Side-chain edits in a nanobody against a putative Se/S carrier protein-like domain

The target is a putative Se/S carrier protein-like domain-containing protein from Bacillota, possibly a single domain of it: MLSCVITFPSVYHAFRAKKILRENGILAELIPVPRELSASCEGLAAQVAEHEVDRAVEVLGAKGIAMLQKGVKLIQAY

The starting binder is a nanobody (VHH): EVQLVESGGGLVQAGGSLRLFCAASGFTVSDYFVAWLRQAPGKRREWVALINDEGETVYADSVKDRFTISRDNAKNTVSLQMNSLKPEDTAIYFCARFTRDNTPLWGQGTQVTVSS

The predicted pose of the binder on its target:
Amino acid sequence: MLSCVITFPSVYHAFRAKKILRENGILAELIPVPRELSASCEGLAAQVAEHEVDRAVEVLGAKGIAMLQKGVKLIQAY
Amino acid sequence: EVQLVESGGGLVQAGGSLRLFCAASGFTVSDYFVAWLRQAPGKRREWVALINDEGETVYADSVKDRFTISRDNAKNTVSLQMNSLKPEDTAIYFCARFTRDNTPLWGQGTQVTVSS
Repeated sequence: MLSCVITFPSVYHAFRAKKILRENGILAELIPVPRELSASCEGLAAQVAEHEVDRAVEVLGAKGIAMLQKGVKLIQAY
Repeated sequence: EVQLVESGGGLVQAGGSLRLFCAASGFTVSDYFVAWLRQAPGKRREWVALINDEGETVYADSVKDRFTISRDNAKNTVSLQMNSLKPEDTAIYFCARFTRDNTPLWGQGTQVTVSS
């Protein structure tokens, strides 16, 4: 299954984002930011289904959550 | 003075177990997000595990189901139980405290070496 990630300025943003998405019926898993997306190894990303990523970004934006990358596809064997 | 001190590293055979400890002074671990990261020679530091202030955890895929991060509030420590160790787990393991501005406080690290 293809999946997309949303990345954030801090680990705090990532956890808040997961809670907001859950409250809006969007499943998100927090993972370390994939190396191809960040020089820093210290961040978390929210992994969401490709079909939900646009809605997830819209929901997070409406709640004022800062995001760095807003839905990047991961090419992995999940 | 705010400080993190890692301990518990050492040499262990592949398939073995080791428990790392991160002792905090100058702040209460349960008020912050605390993580373990690791760095092998010649490689970038990589994420291992995090525990947030509510006790929720996140793991790197490569360690999931083998490593467990936990917090002991009475001892003001965070620990990392490492089971089923592999040679690729060899690294210096760092404990880090994150604040809301994402400025980490780092310990000096503890060496873990897994022999085949």

The site centres on the target's helical residues Val11, Tyr12 and Phe15, with Arg22 further along. Its strands contribute nonpolar Leu30, Pro32 and Leu44, and its loops add Pro9, Ser10, Cys41 and Glu42. Numbering is sequential along each chain and follows no antibody scheme. All structures and binding effects are computed, not measured, and may be mistaken. Each trial edits the best binder so far, called the parent sequence, and is compared with it.

1. Leucine in place of Asp53 is predicted to weaken binding. This CDR2 aspartate has no stable contact with the target, and the variant cannot be placed with confidence, so the contacts do not explain the loss. The edit is dropped.

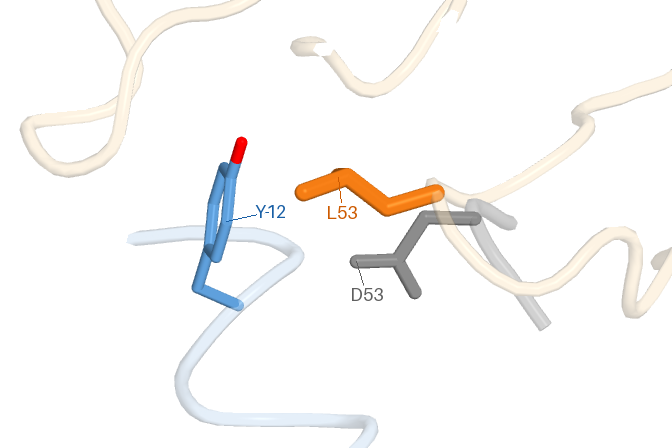
Leucine in place of Asp53, with the old side chain in gray, the new one in orange and target Tyr12 in blue. Only one of the repeated predictions is pictured each time, with dashes for its possible hydrogen bonds; the description keeps to bonds found in a majority of the models.

2. For glycine in place of Phe98, the predicted outcome is a binder far looser than the parent sequence. This CDR3 phenylalanine rests against target Val11 and Glu42, while its backbone hydrogen-bonds to target Tyr12. The variant has no reliable pose, but removing the side chain presumably leaves a cavity. Phe98 stays.

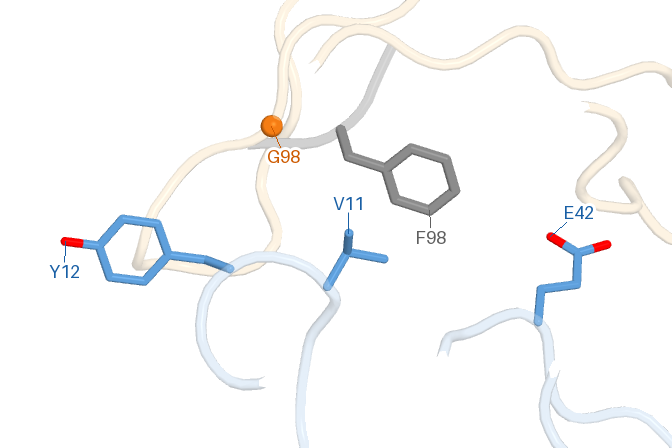
Glycine in place of Phe98, with target Val11, Tyr12 and Glu42.

3. With asparagine in place of Phe98, the binder is expected to hold the target far less firmly. Its new contacts are uncertain, though a short, polar amide is probably poor cover for the methyl groups of target Val11. The edit is discarded.

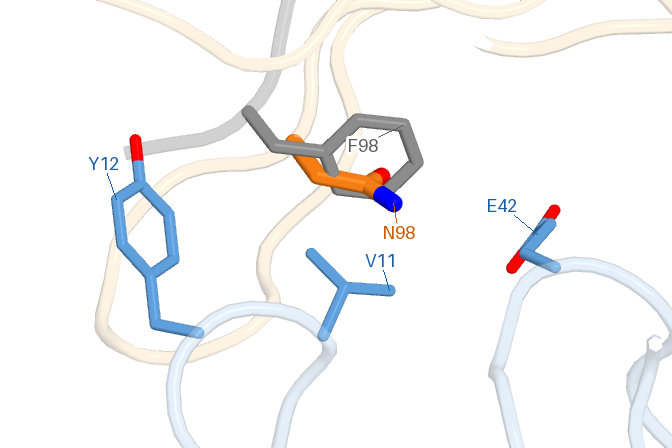
Asparagine in place of Phe98, with target Val11, Tyr12 and Glu42.

4. Following the introduction of isoleucine in place of Phe98, the binder is computed to bind more weakly. No dependable pose emerges, and the edit is dropped. The loss is smaller than with glycine or asparagine, suggesting that nonpolar bulk helps beside target Val11 but that a branched shape fits imperfectly.

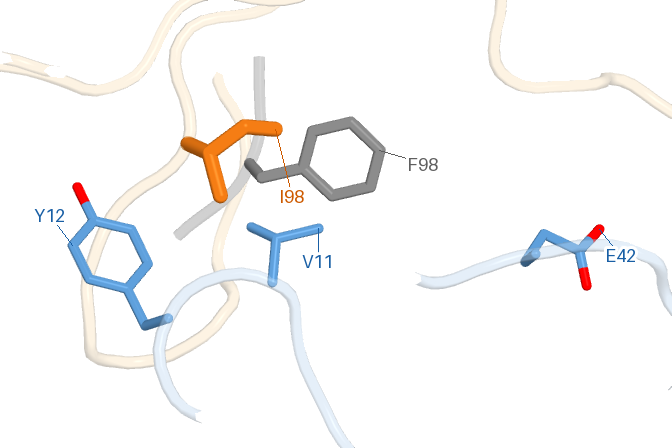
Isoleucine in place of Phe98, with target Val11, Tyr12 and Glu42.

5. The mutant with aspartate in place of Asn102 looks about level in predicted binding. The CDR3 asparagine hydrogen-bonds to the backbone of target Pro9 and lies against target Ser10. Aspartate, which lacks the amide donor, only grazes both, so these contacts appear to contribute little. The parent sequence is retained.

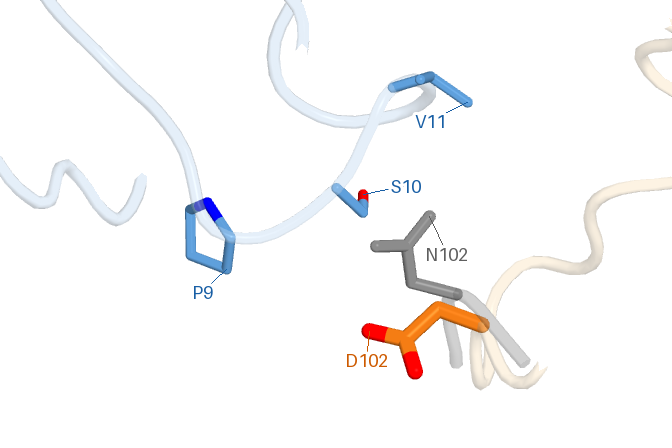
Aspartate in place of Asn102, with target Pro9, Ser10 and Val11.

6. The expectation is that leucine in place of Phe33 greatly weakens binding. This CDR1 residue sits against target Val11, Tyr12 and Phe15, and its backbone hydrogen-bonds to that tyrosine. The variant's pose is unresolved, but since leucine is also hydrophobic, the loss suggests that a broad, flat ring matters beside the target's aromatics. Phe33 stays.

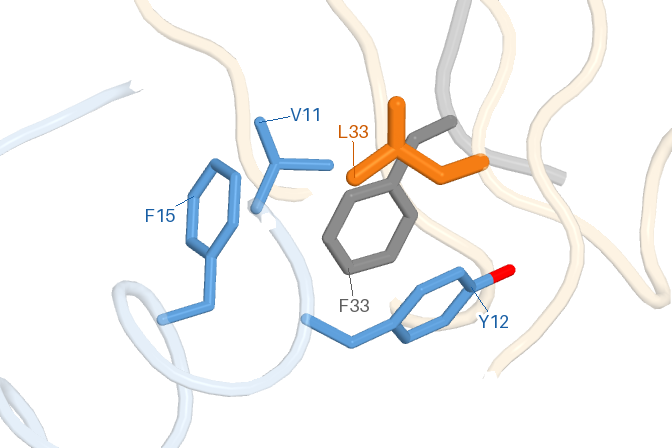
Leucine in place of Phe33, with target Val11, Tyr12 and Phe15.

7. For glutamine in place of Leu50, the computed outcome is a much looser binder. Leu50, in CDR2, covers target Val11 and Phe15. Although the variant cannot be placed reliably, an amide there would plausibly give up water without finding hydrogen-bond partners. The edit is rejected.

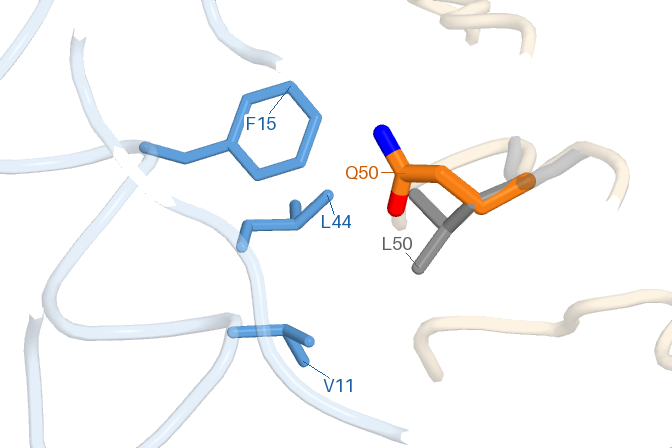
Glutamine in place of Leu50, overlaid on the earlier pose, with target Val11, Phe15 and Leu44.

8. With leucine in place of Asp31, isoleucine in place of Thr99 and methionine in place of Pro104, the binder is predicted to hold the target less firmly. Originally the first two positions only brush target Tyr12, and the third target Glu42. Such marginal contacts do not explain the loss, and the variant yields no trustworthy pose. None of the edits is kept.

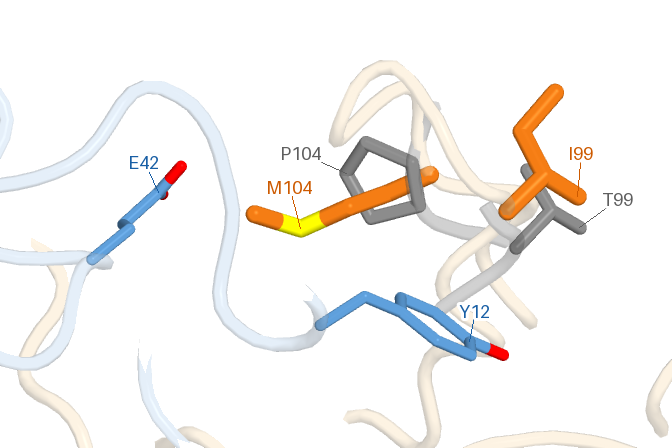
Methionine in place of Pro104 and isoleucine in place of Thr99, with target Tyr12 and Glu42.

9. Following edits that put tyrosine in place of Phe33, leucine in place of Phe98 and glycine in place of Asn102, the binder is expected to bind more weakly. Two rings that meet target Val11 change at once, and the amide that bonds to target Pro9 is removed. The new contacts are uncertain, and no single edit can be blamed. The set is dropped.

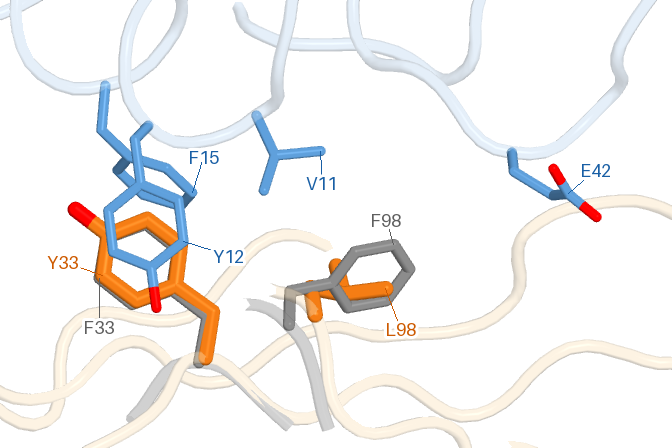
Tyrosine in place of Phe33 and leucine in place of Phe98, with target Val11, Tyr12, Phe15 and Glu42.

10. The mutant with histidine in place of Phe33 and aspartate in place of Glu54 looks like a step backward in predicted binding. Glu54, in CDR2, has no persistent target contact, so suspicion falls on the smaller, more polar ring facing target Val11, Tyr12 and Phe15. With paired edits and no settled pose, this remains an inference. Neither is kept.

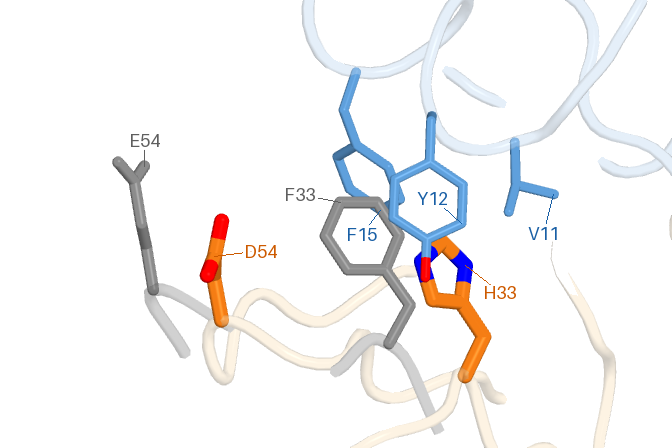
Histidine in place of Phe33 and aspartate in place of Glu54, with target Val11, Tyr12 and Phe15.

11. The prediction is that lysine in place of Arg100 and glutamine in place of Pro104 leave binding about unchanged. Lysine, long and cationic like arginine, still lies against target Tyr12, and glutamine skims target Glu42 as proline does. Binder Arg45 gains a salt bridge to that glutamate without evident net benefit. The parent sequence stands.

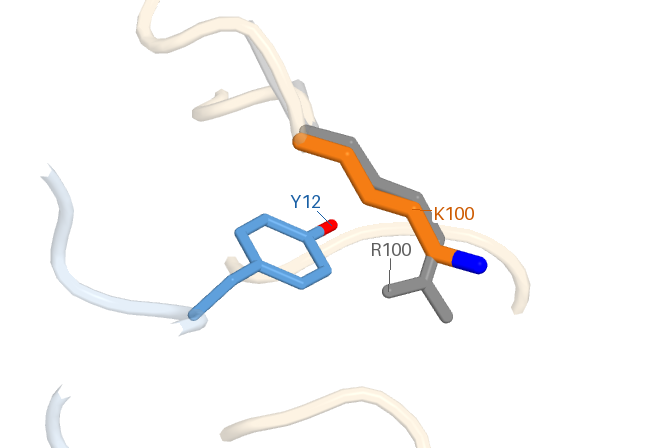
Lysine in place of Arg100, with target Tyr12.

12. For valine in place of Tyr32 and methionine in place of Phe98, the predicted outcome is a tighter binder. Position 32 only grazes target Tyr12 before and after. Methionine keeps the packing against target Val11 and Glu42, though the backbone bond to target Tyr12 is not seen, and binder Asn102 no longer rests on target Ser10. A flexible, unbranched side chain may fit well here, but the contacts neither explain the gain nor separate the edits. Both enter the parent sequence.

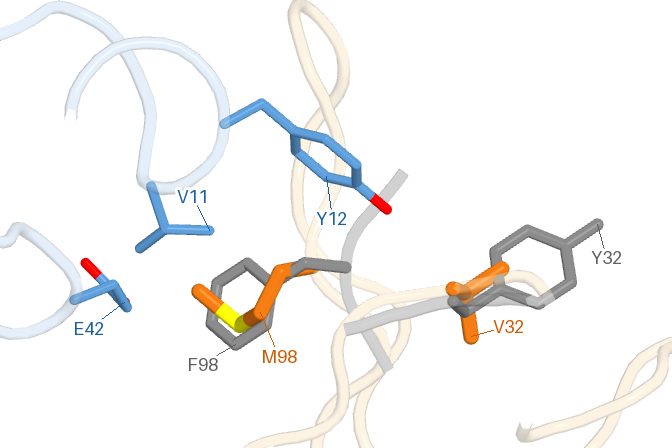
Methionine in place of Phe98 and valine in place of Tyr32, with target Val11, Tyr12 and Glu42.

13. With phenylalanine in place of Val58, the binder is modelled to hold the target far more firmly. The CDR2 valine touches target Phe15, Leu30 and Leu44, whereas the ring meets target Leu30, Pro32 and Leu44, probably covering the nonpolar strand surface more fully. Elsewhere, binder Arg44 meets target Cys41, binder Trp47 hydrogen-bonds to the backbone of target Gly43, and binder Glu56 recovers the salt bridge to target Arg22 seen in the starting design. The edit is carried forward.

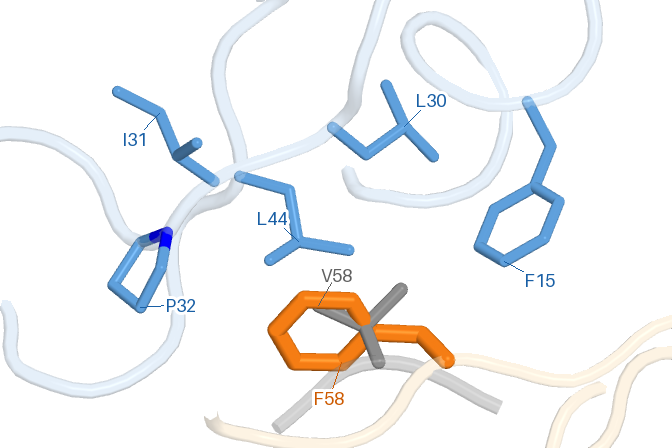
Phenylalanine in place of Val58, with target Phe15, Leu30, Ile31, Pro32 and Leu44.

14. Following the introduction of asparagine in place of Thr57, tryptophan in place of Arg100 and asparagine in place of Asp101, the binder is predicted to bind far more weakly. Arg100 lies along target Tyr12 and bonds through its backbone to target Ser10, while the other two make only glancing contacts. A bulky indole may disturb CDR3, but the pose is uncertain and that edit is not isolated. All are discarded.

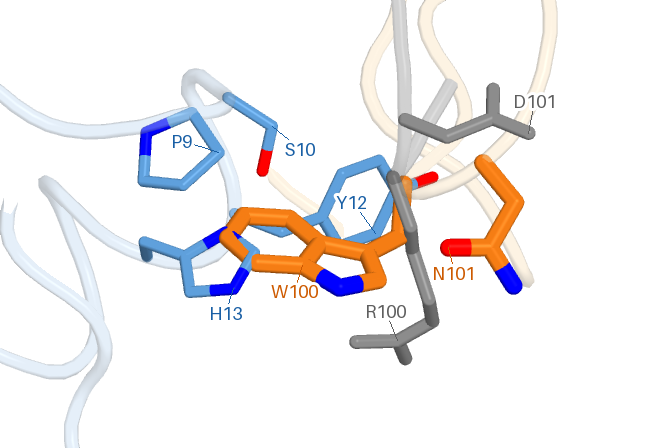
Tryptophan in place of Arg100 and asparagine in place of Asp101, overlaid on the earlier pose, with target Pro9, Ser10, Tyr12 and His13.

15. The mutant with threonine in place of Phe33, threonine in place of Glu56 and arginine in place of Thr99 looks like a large step backward in computed binding. It loses both the ring against the target helix and the carboxylate that pairs with target Arg22, and it adds a charge near target Ser10 and Tyr12. Any of these could contribute, and no reliable pose distinguishes them. The parent sequence stands.

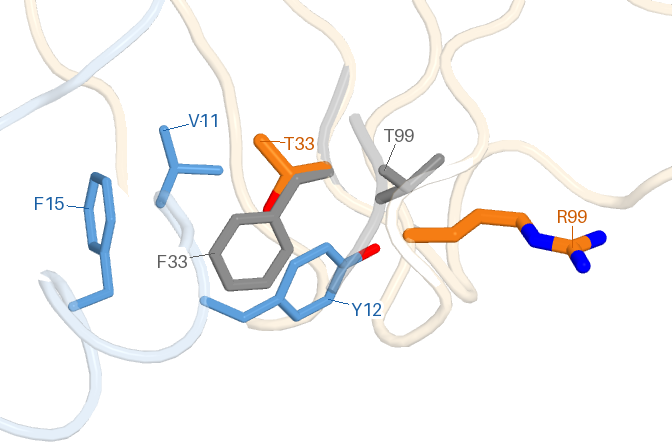
Threonine in place of Phe33 and arginine in place of Thr99, overlaid on the earlier pose, with target Val11, Tyr12 and Phe15.

16. The expectation is that asparagine in place of Phe33, glycine in place of Asn52 and serine in place of Asp101 greatly weaken binding. Binder Phe33 and Asn52 both press against target Phe15, whereas Asp101 is peripheral. Shrinking the first two plausibly uncovers that target ring, although the new arrangement is unresolved. None is retained.

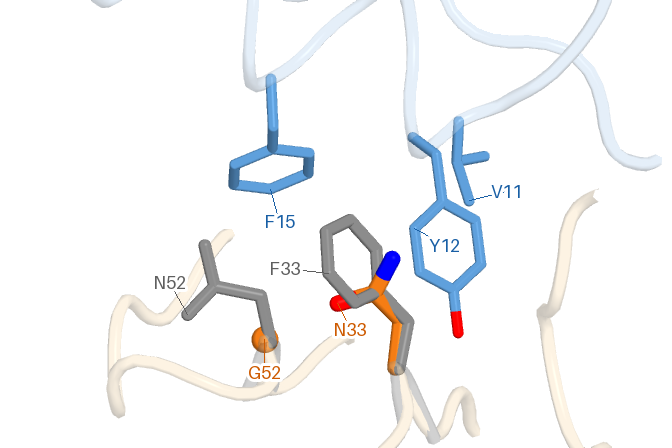
Asparagine in place of Phe33 and glycine in place of Asn52, overlaid on the earlier pose, with target Val11, Tyr12 and Phe15.

17. For histidine in place of Phe33, leucine in place of Glu56 and valine in place of Pro104, the predicted outcome is a far looser binder. Histidine again alters the ring facing the target helix, leucine cannot form a salt bridge with target Arg22, and valine replaces a proline that now rests on target Glu42. Without a dependable pose or separate edits, the loss cannot be apportioned. The set is dropped.

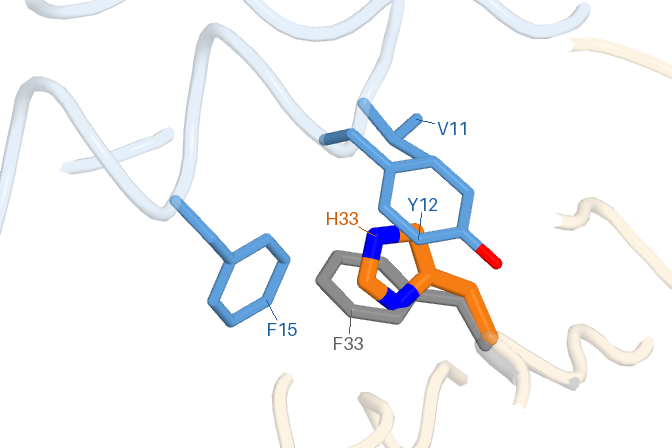
Histidine in place of Phe33, overlaid on the earlier pose, with target Val11, Tyr12 and Phe15.

18. With tyrosine in place of Phe33, asparagine in place of Thr103 and histidine in place of Pro104, the binder is computed to hold the target more firmly. Tyrosine preserves the ring contacts and backbone hydrogen bond, position 103 still has no lasting contact, and histidine takes over the packing against target Glu42. That glutamate gains contact with binder Trp106 and loses it with binder Met98. Binder Glu54 forms a salt bridge with target Lys19, and binder Asn102 regains its bond to target Pro9. The credit belongs to the set, which enters the parent sequence.

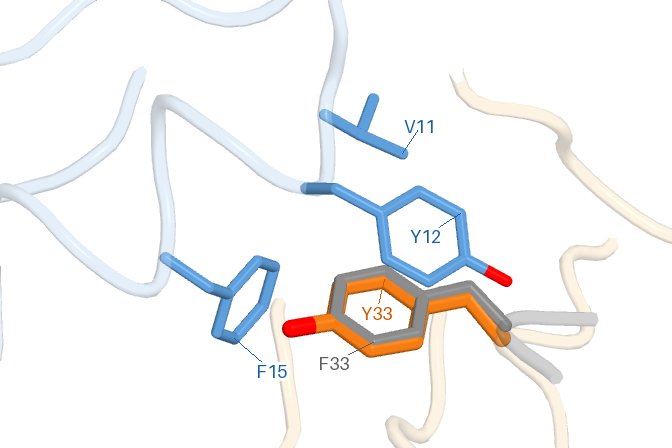
Tyrosine in place of Phe33, with target Val11, Tyr12 and Phe15.

19. Following the introduction of glutamate in place of Tyr33, the binder is expected to bind far more weakly. The variant cannot be confidently positioned, but the likely cost is the exchange of an aromatic face for a charge against target Val11, Tyr12 and Phe15. Tyr33 stays.

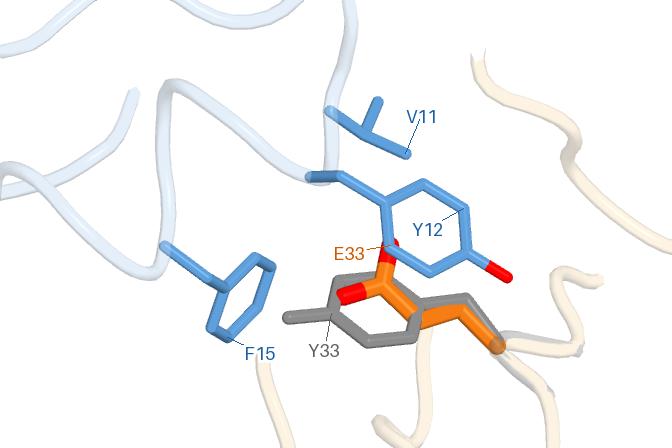
Glutamate in place of Tyr33, overlaid on the earlier pose, with target Val11, Tyr12 and Phe15.

The best design carries Val32, Tyr33, Phe58, Met98, Asn103 and His104. Its interface is modelled with confidence, and it is predicted to bind far better than the starting nanobody.

Its sequence is: EVQLVESGGGLVQAGGSLRLFCAASGFTVSDVYVAWLRQAPGKRREWVALINDEGETFYADSVKDRFTISRDNAKNTVSLQMNSLKPEDTAIYFCARMTRDNNHLWGQGTQVTVSS

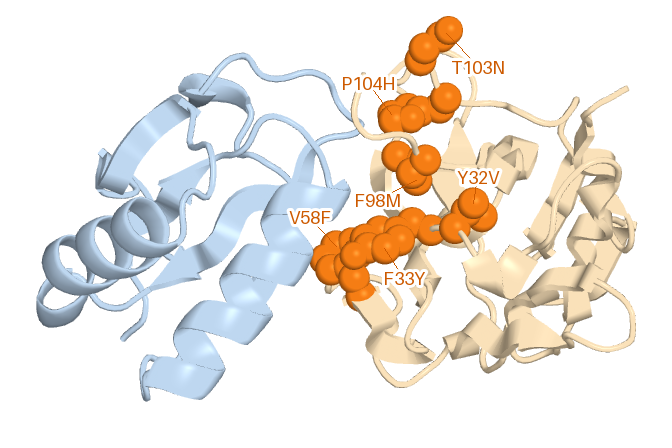
The whole final complex, with the target in pale blue, the binder in pale orange and the side chains that differ from the start as orange spheres.

The predictions favor a binder that covers the target's helix and neighbouring strands with well-fitted, largely nonpolar side chains. Binder position 33 does best with phenylalanine or tyrosine against target Val11, Tyr12 and Phe15. Phenylalanine at binder position 58 gives the clearest gain from a single edit, and in the final model it spans target Phe15, Leu30, Ile31, Pro32 and Leu44. Leucine suits binder position 50, and methionine or phenylalanine suits position 98, where the final model again shows the backbone bond to target Tyr12. The binder's framework Trp47 also packs broadly, although no trial tests it.

Around this core, the favored design pairs binder Glu54 and Glu56 with target Lys19 and Arg22, though neither salt bridge is tested alone. Arginine or lysine at binder position 100 suits target Tyr12, and positions 102 and 104 tolerate some change. The predictions disfavor non-aromatic residues and probably histidine at binder position 33, small, polar or branched residues at 98, a polar amide at 50, and leucine at 53.